# Shaping a minibinder against the Toprim domain of RecR

The starting design is an 89-residue helical minibinder that lays its first and third helices against the Toprim domain of the recombination protein RecR from Synechocystis sp.

Target sequence: SVICVVSDPRDVIALEKTREFRGKYHVLGGVISPMDGIGPEQLTIQPLLHRVSQPEIKEVILAISPSVEGETTTLYLGKLLQPFTKVTRIAFGLP

Starting design: MTEAEAREELEDKALFVVMVATMLVRMLNGLKGQGKPTPKERRIAKKITEKAFEKFKEELKKDPSLTPEEAALRWQEEIFDEAIELYKQ

In silico complex, binder last:
């Protein structure tokens, strides 16, 4: 199984419309923004770690927006998840 | 934009990336995150900015439309990785 990580539930809808992905989705609920008080604990990152640790999960696709905050969140998650599974990034939300 | 303003904007973006990088290191060590920049994070961001600003000036010669924000976006993985290394020292 493959999990696609997005920041917002509306991103699930957008990705479903492309018809390019058949897998599970995980919604973070935002991006990491230290100055706004939004750290990893305020997002669904712990539940994501639990899901990724399941043996049937073979890949996680990070599909977070290409803003500075989104890309930095992607970097954070990539490093965090790397020991557990294959991590892939895709371009989401054209400029 | 003055040279000083461009350096300051680049440093602000670097600090953001540094803070997220250090949150990762703390998370991996079982520590709680912090919402305010620490003095160590500010020192790391300043050090990273010294190198990044020289590169920015060189790239600006090639692309006069380059902004500090675009530069930070292009280089943020390098900034992130360097922040982790410097934080562990």

On binder helix 1, L15, M19 and M23 cover the target stretch around P34, M35 and P40, while F16 and V20 bridge target P34 and T72. Binder L24 meets target Y76, K79 and L80. From helix 3, F80 lies along target T72, L75, Y76 and K79, Q76 hydrogen-bonds to target T72, and E77 and D81 form salt bridges with target R89 and K79, respectively.

All structures and effects described here are computed predictions, plausible but untested by experiment. Each candidate makes one or more swaps in the current lead, the best binder so far.

## The central contacts and their rim

With F16H, the design is predicted to bind more tightly than the start. Phenylalanine touches target S33, P34, V68, E69 and T72, whereas histidine keeps only E69 and T72. A smaller, polar ring may suit this acidic and hydroxyl-bearing neighbourhood better. The candidate becomes the current lead.

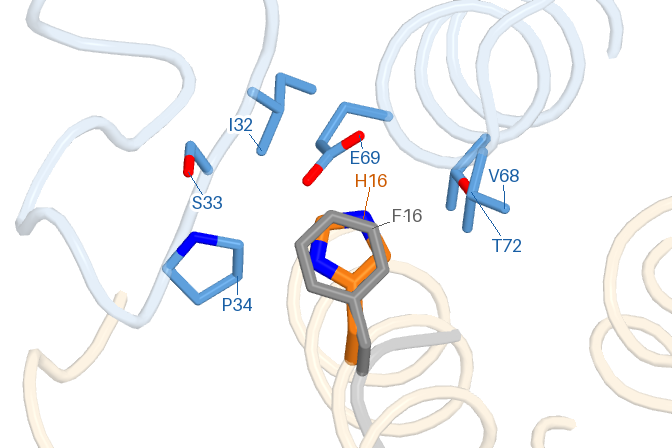
F16H beside target P34, E69 and T72, with the old side chain gray, the new one orange and target residues blue. Here and below, any dashes link polar atoms that lie close in one sampled model; the text counts only contacts that most of the models share.

Combining L24I, G35V, L73R and I84Q makes predicted affinity fall sharply. Binder R73 gains a salt bridge with target E71, but I24 loses target K79 and L80, Q84 only grazes target K79, and binder F80 parts from target Y76. The new charge pair may be poor compensation for looser packing along this target helix.

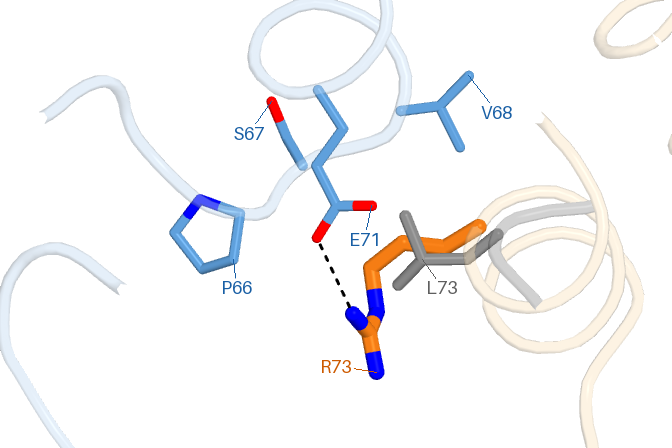
L73R with target P66, S67, V68 and E71.

The candidate carrying H16E, V20W, L24Y and Q76V scores far below the current lead. It has no reliable bound position, so contacts cannot explain the result. Tryptophan could crowd the site that valine fills, and glutamate could repel target E69.

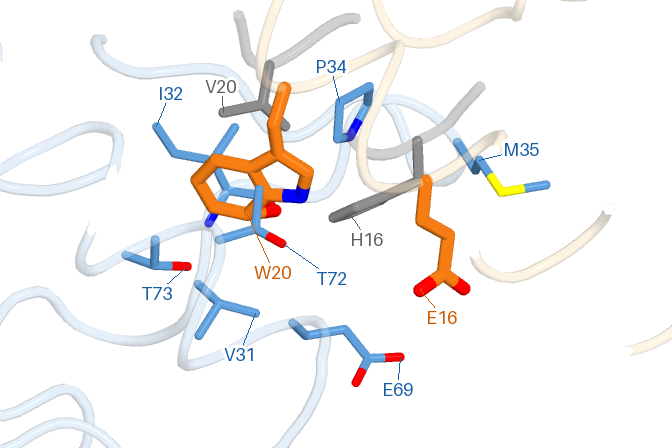
V20W and H16E near target I32, P34, E69 and T72.

M27W leaves predicted binding about the same. Methionine skims target P40, Q46, Y76 and L80, while tryptophan settles against target L49 and L80. The added hydrophobic contact brings no evident benefit, and the swap is not kept.

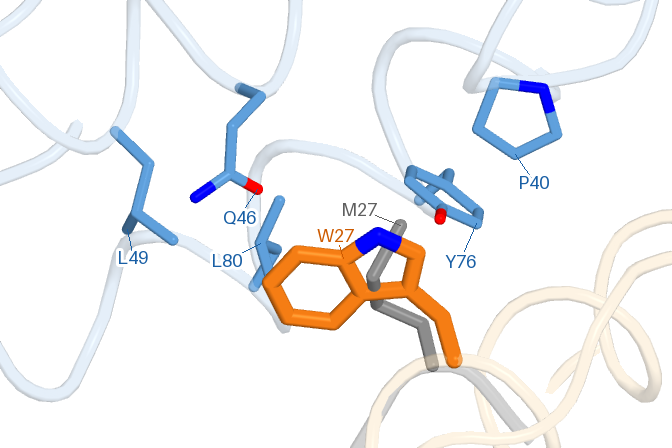
M27W among target P40, Q46, L49, Y76 and L80.

Together, H16F, R26S, M27A and K46E are expected to give a much weaker binder. The restored phenylalanine regains target S33 and P34, but binder Q76 loses target L75 and its hydrogen bond to the target T72 backbone. Binder A27 hardly reaches the target, and positions 26 and 46 make no lasting contact. Undoing F16H probably contributes, though its share is not isolated.

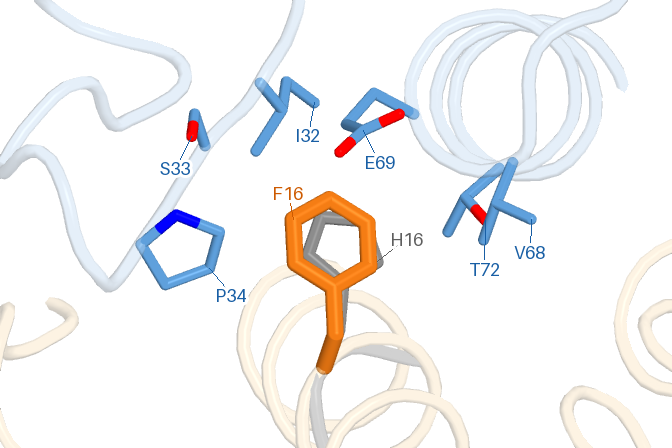
H16F beside target S33, P34, E69 and T72.

Predicted binding is weaker after G33N, K47E, P68A and Q76P. Binder N33 gains a hydrogen bond to target E41, but P76 gives up the hydrogen bonding to target T72 and the contact with target L75. Proline also lacks a backbone amide hydrogen and may distort helix 3. The other swaps lie off the interface.

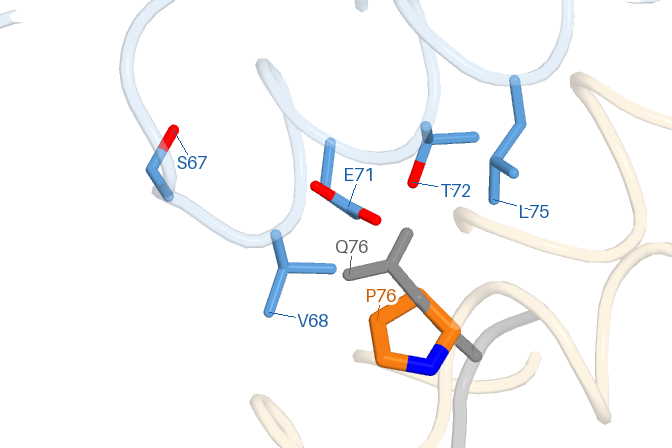
Q76P facing target E71, T72 and L75.

L24W alone lowers predicted affinity greatly. Tryptophan retains target Y76 and K79 but loses L80, while binder M23, Q76 and F80 lose target P40, L75 and Y76, respectively. The large indole appears to disturb the seating of both binding helices.

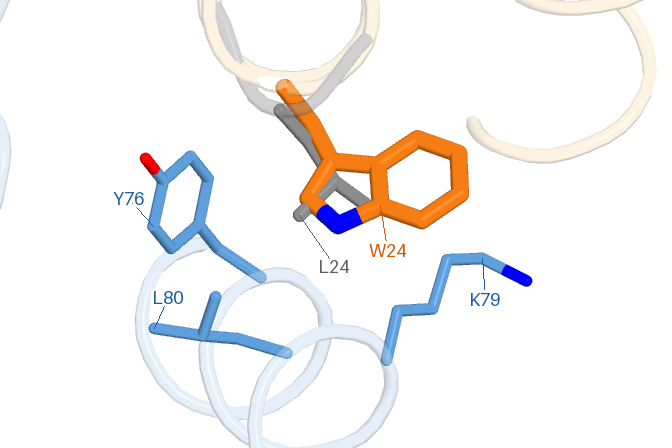
L24W against target Y76, K79 and L80.

A candidate with H16L, V20W, M23Y and F80V is predicted to bind far more weakly. No dependable placement emerges. Enlarging side chains on helix 1 while shrinking one on helix 3 plausibly spoils the match to the target surface.

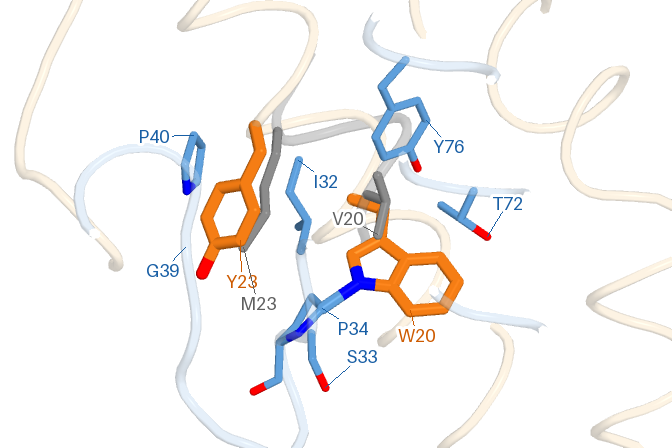
V20W and M23Y near target I32, P34, P40 and Y76.

L31G, E41I, R74D and F80I together score far below the current lead. Of the replaced residues, only F80 holds the target steadily, spanning its T72, L75, Y76 and K79, and isoleucine reaches just L75. Losing the broad aromatic face is the likeliest cause, although the other swaps could affect the binder's fold.

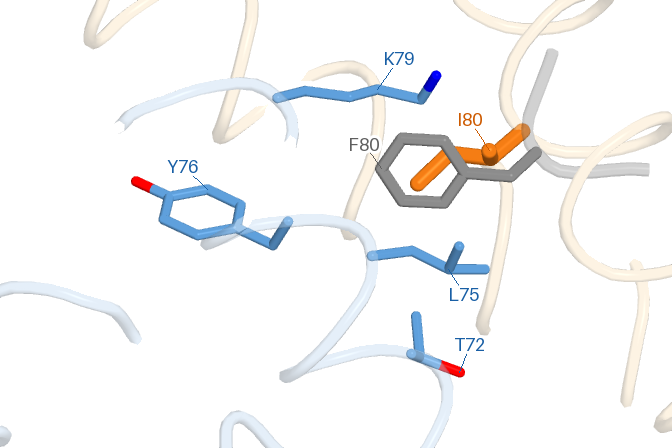
F80I over target T72, L75, Y76 and K79.

With H16Q, predicted affinity falls. Glutamine leaves target E69 and T72 for target M35, while binder P37 loses that methionine and binder Q76 loses target L75. Polarity alone is apparently insufficient here, and the shift toward M35 may unsettle neighbouring contacts. The current lead still carries only F16H.

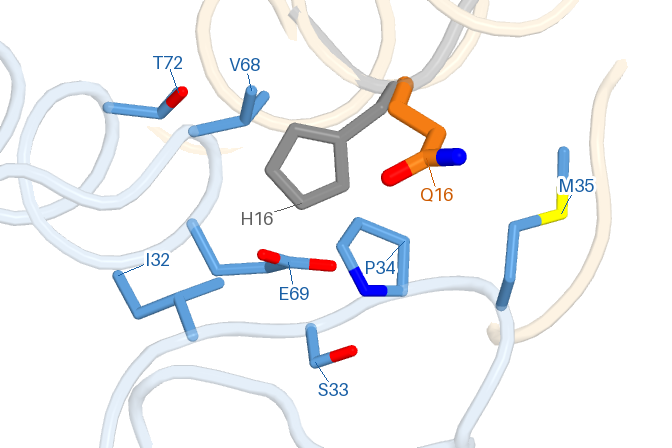
H16Q with target M35, E69 and T72.

## Around target P40, Q46 and V68

The set M19L, M27E, P37I and Q76L is predicted to bind more tightly. Binder E27 replaces methionine's glancing contacts with a hydrogen bond to target Q46. Binder L76 forgoes hydrogen bonding to target T72 and rests against target V68, E71 and L75, while binder K13 gains a salt bridge with target E69. Neither L19 nor I37 retains target M35. A polar partner at the rim and a nonpolar one on helix 3 may outweigh those losses, but no swap can be credited alone. All four pass into the current lead.

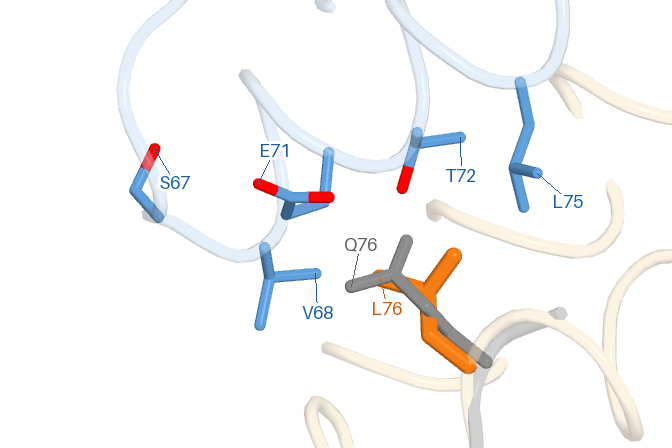
Q76L beside target V68, E71, T72 and L75.

Predicted affinity is essentially unchanged by K13D, M23L, L31E and W75Y. Binder D13 still touches target V68 but cannot form the salt bridge with target E69, and L23 keeps target P40 while losing P34. Binder E77 gains a salt bridge with target R89, perhaps offsetting these losses. Positions 31 and 75 make no steady contact, and the candidate is set aside.

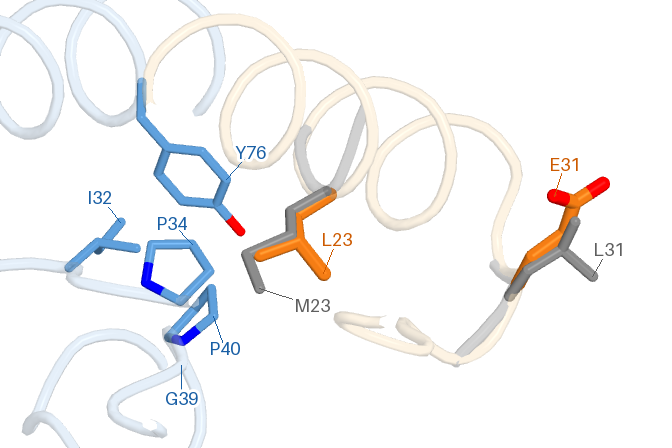
M23L and L31E, shown with target P34, G39 and P40.

With E8K, M23L, K55R and A72F, the design scores slightly above the current lead and replaces it. Binder F72 leans on target V68, which alanine scarcely reaches, and L23 again holds only target P40. Binder E77 pairs with target R89 as binder K13 loses its pairing with target E69. Since K8 and R55 lie off the interface, the new ring is a plausible but unproven source of the small gain.

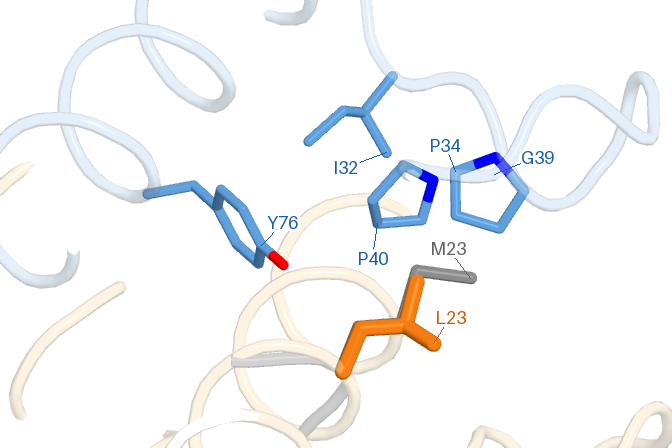
M23L near target I32, P34, P40 and Y76.

## Between target P34 and the helix bearing T72

Predicted binding is much weaker with H16F, T22S, L23Y and E27R. The modelled complex is too uncertain for its contacts to be read. The swaps reverse the earlier histidine substitution and replace the glutamate that bonds to target Q46, and either change could matter.

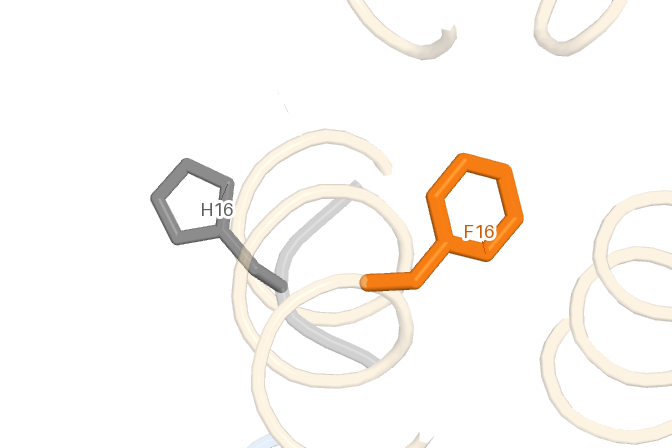
H16F, with the old binder laid onto the new pose and no target residue near enough to draw.

H16S scores about level with the current lead. Serine gives up target E69 and T72 and only brushes target P34 and M35. Histidine's contacts therefore seem dispensable in this design, suggesting that F16H helps mainly by removing a bulky hydrophobic ring. Histidine stays.

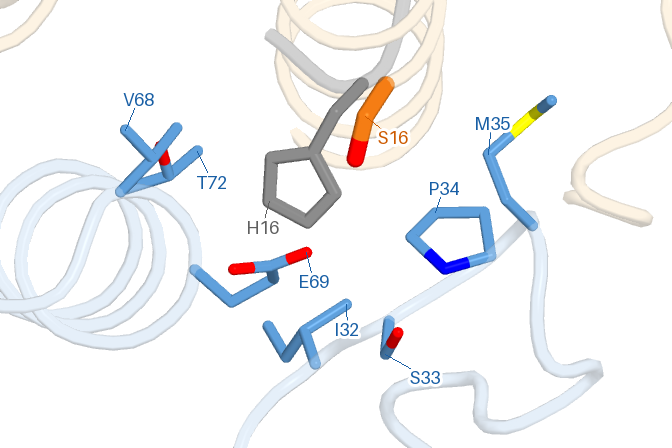
H16S amid target P34, M35, E69 and T72.

The candidate bearing V20A, E77T, F80I and D81E is expected to be a far weaker binder. It cannot be placed with confidence, so any explanation is tentative. It trims both binder side chains that span target T72 and Y76, and removes the charge that pairs with target R89.

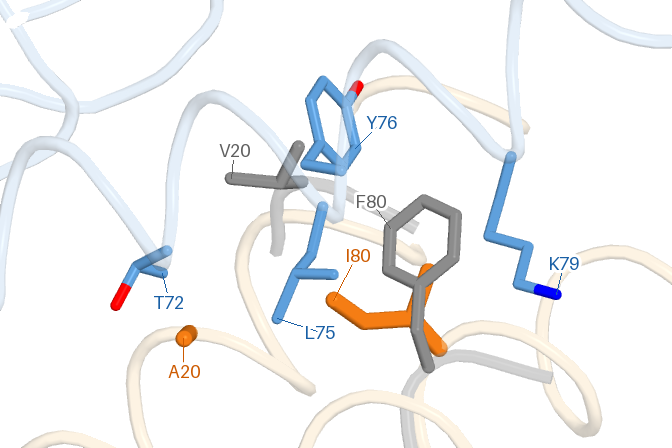
F80I and V20A with target T72, L75, Y76 and K79, the old binder laid onto the new pose.

D12E, K13M, L23F and L24F make little difference to predicted affinity. Binder F23 extends from target P40 to I32, P34 and G39, while F24 preserves leucine's contacts, including the one with target L80 that tryptophan loses. Positions 12 and 13 keep their partners, but binder E69 loses target V68 and binder E77 loses its salt bridge with target R89. Gains and losses may cancel, and the current lead stands.

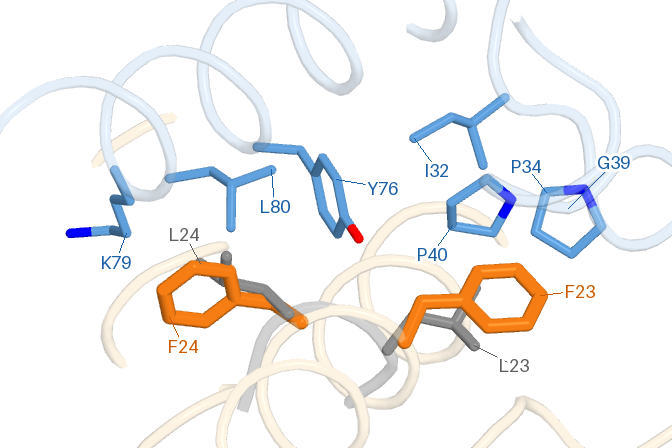
L23F and L24F against target P34, P40, Y76, K79 and L80.

After H16N, T22D, L23F and P39E, predicted affinity falls. Binder F23 again broadens its contact around target P40, and positions 22 and 39 remain off the interface. Binder N16 leaves target E69 and T72 for M35, as glutamine does. That parallel points toward H16N without isolating it.

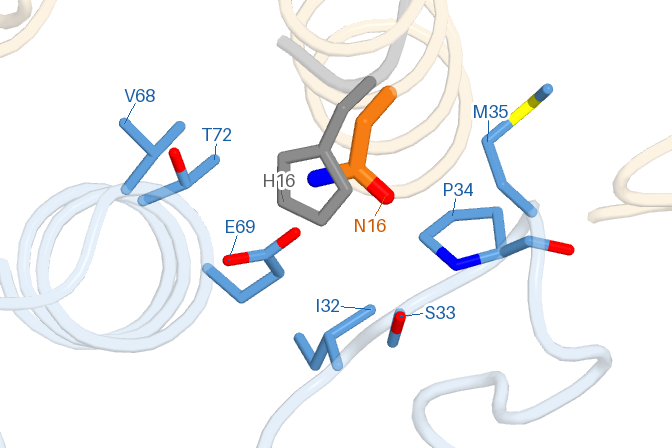
H16N with target M35, E69 and T72.

The combination of H16F, L73H, L76S and F80I is predicted to bind far more weakly and is discarded. No trustworthy bound arrangement is found. In the current lead, binder L73, L76 and F80 form a nonpolar strip reaching from target P66 to K79, and making it smaller and more polar probably weakens the hold of helix 3.

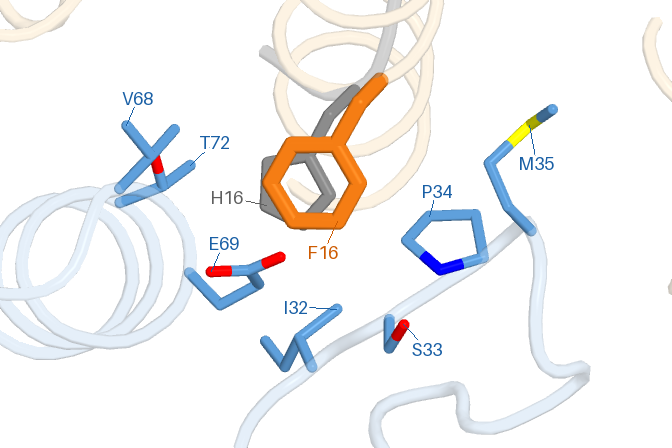
H16F near target P34, V68, E69 and T72.

## The interface as a whole

The best design carries E8K, F16H, M19L, M23L, M27E, P37I, K55R, A72F and Q76L. It is predicted to bind far more tightly than the start, with a confidently modelled interface.

Final design: MTEAEARKELEDKALHVVLVATLLVRELNGLKGQGKITPKERRIAKKITEKAFERFKEELKKDPSLTPEEAFLRWLEEIFDEAIELYKQ

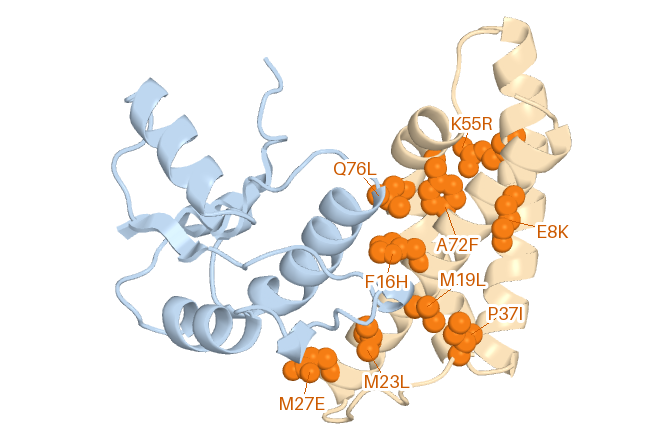
The final complex, with the target pale blue, the binder pale orange and side chains that differ from the start as orange spheres.

The predictions favor a hydrophobic centre in which binder V20, L24 and F80 surround target Y76. Position 24 suits leucine and appears to tolerate phenylalanine, but not tryptophan. Every candidate that alters V20 or F80 fares much worse, though always with other swaps present. Nonpolar F72, L73 and L76 extend the binder's contact over target V68, E71 and L75, while L15, L19 and L23 cover target M35, P34 and P40.

Around this centre, the favored design has acidic residues at binder positions 27, 77 and 81, facing target Q46, R89 and K79. Position 16 does best with histidine or serine, and less well with phenylalanine, glutamine and possibly asparagine. The predictions also caution against proline within helix 3, and against expecting a larger side chain to help simply because it touches more of the target.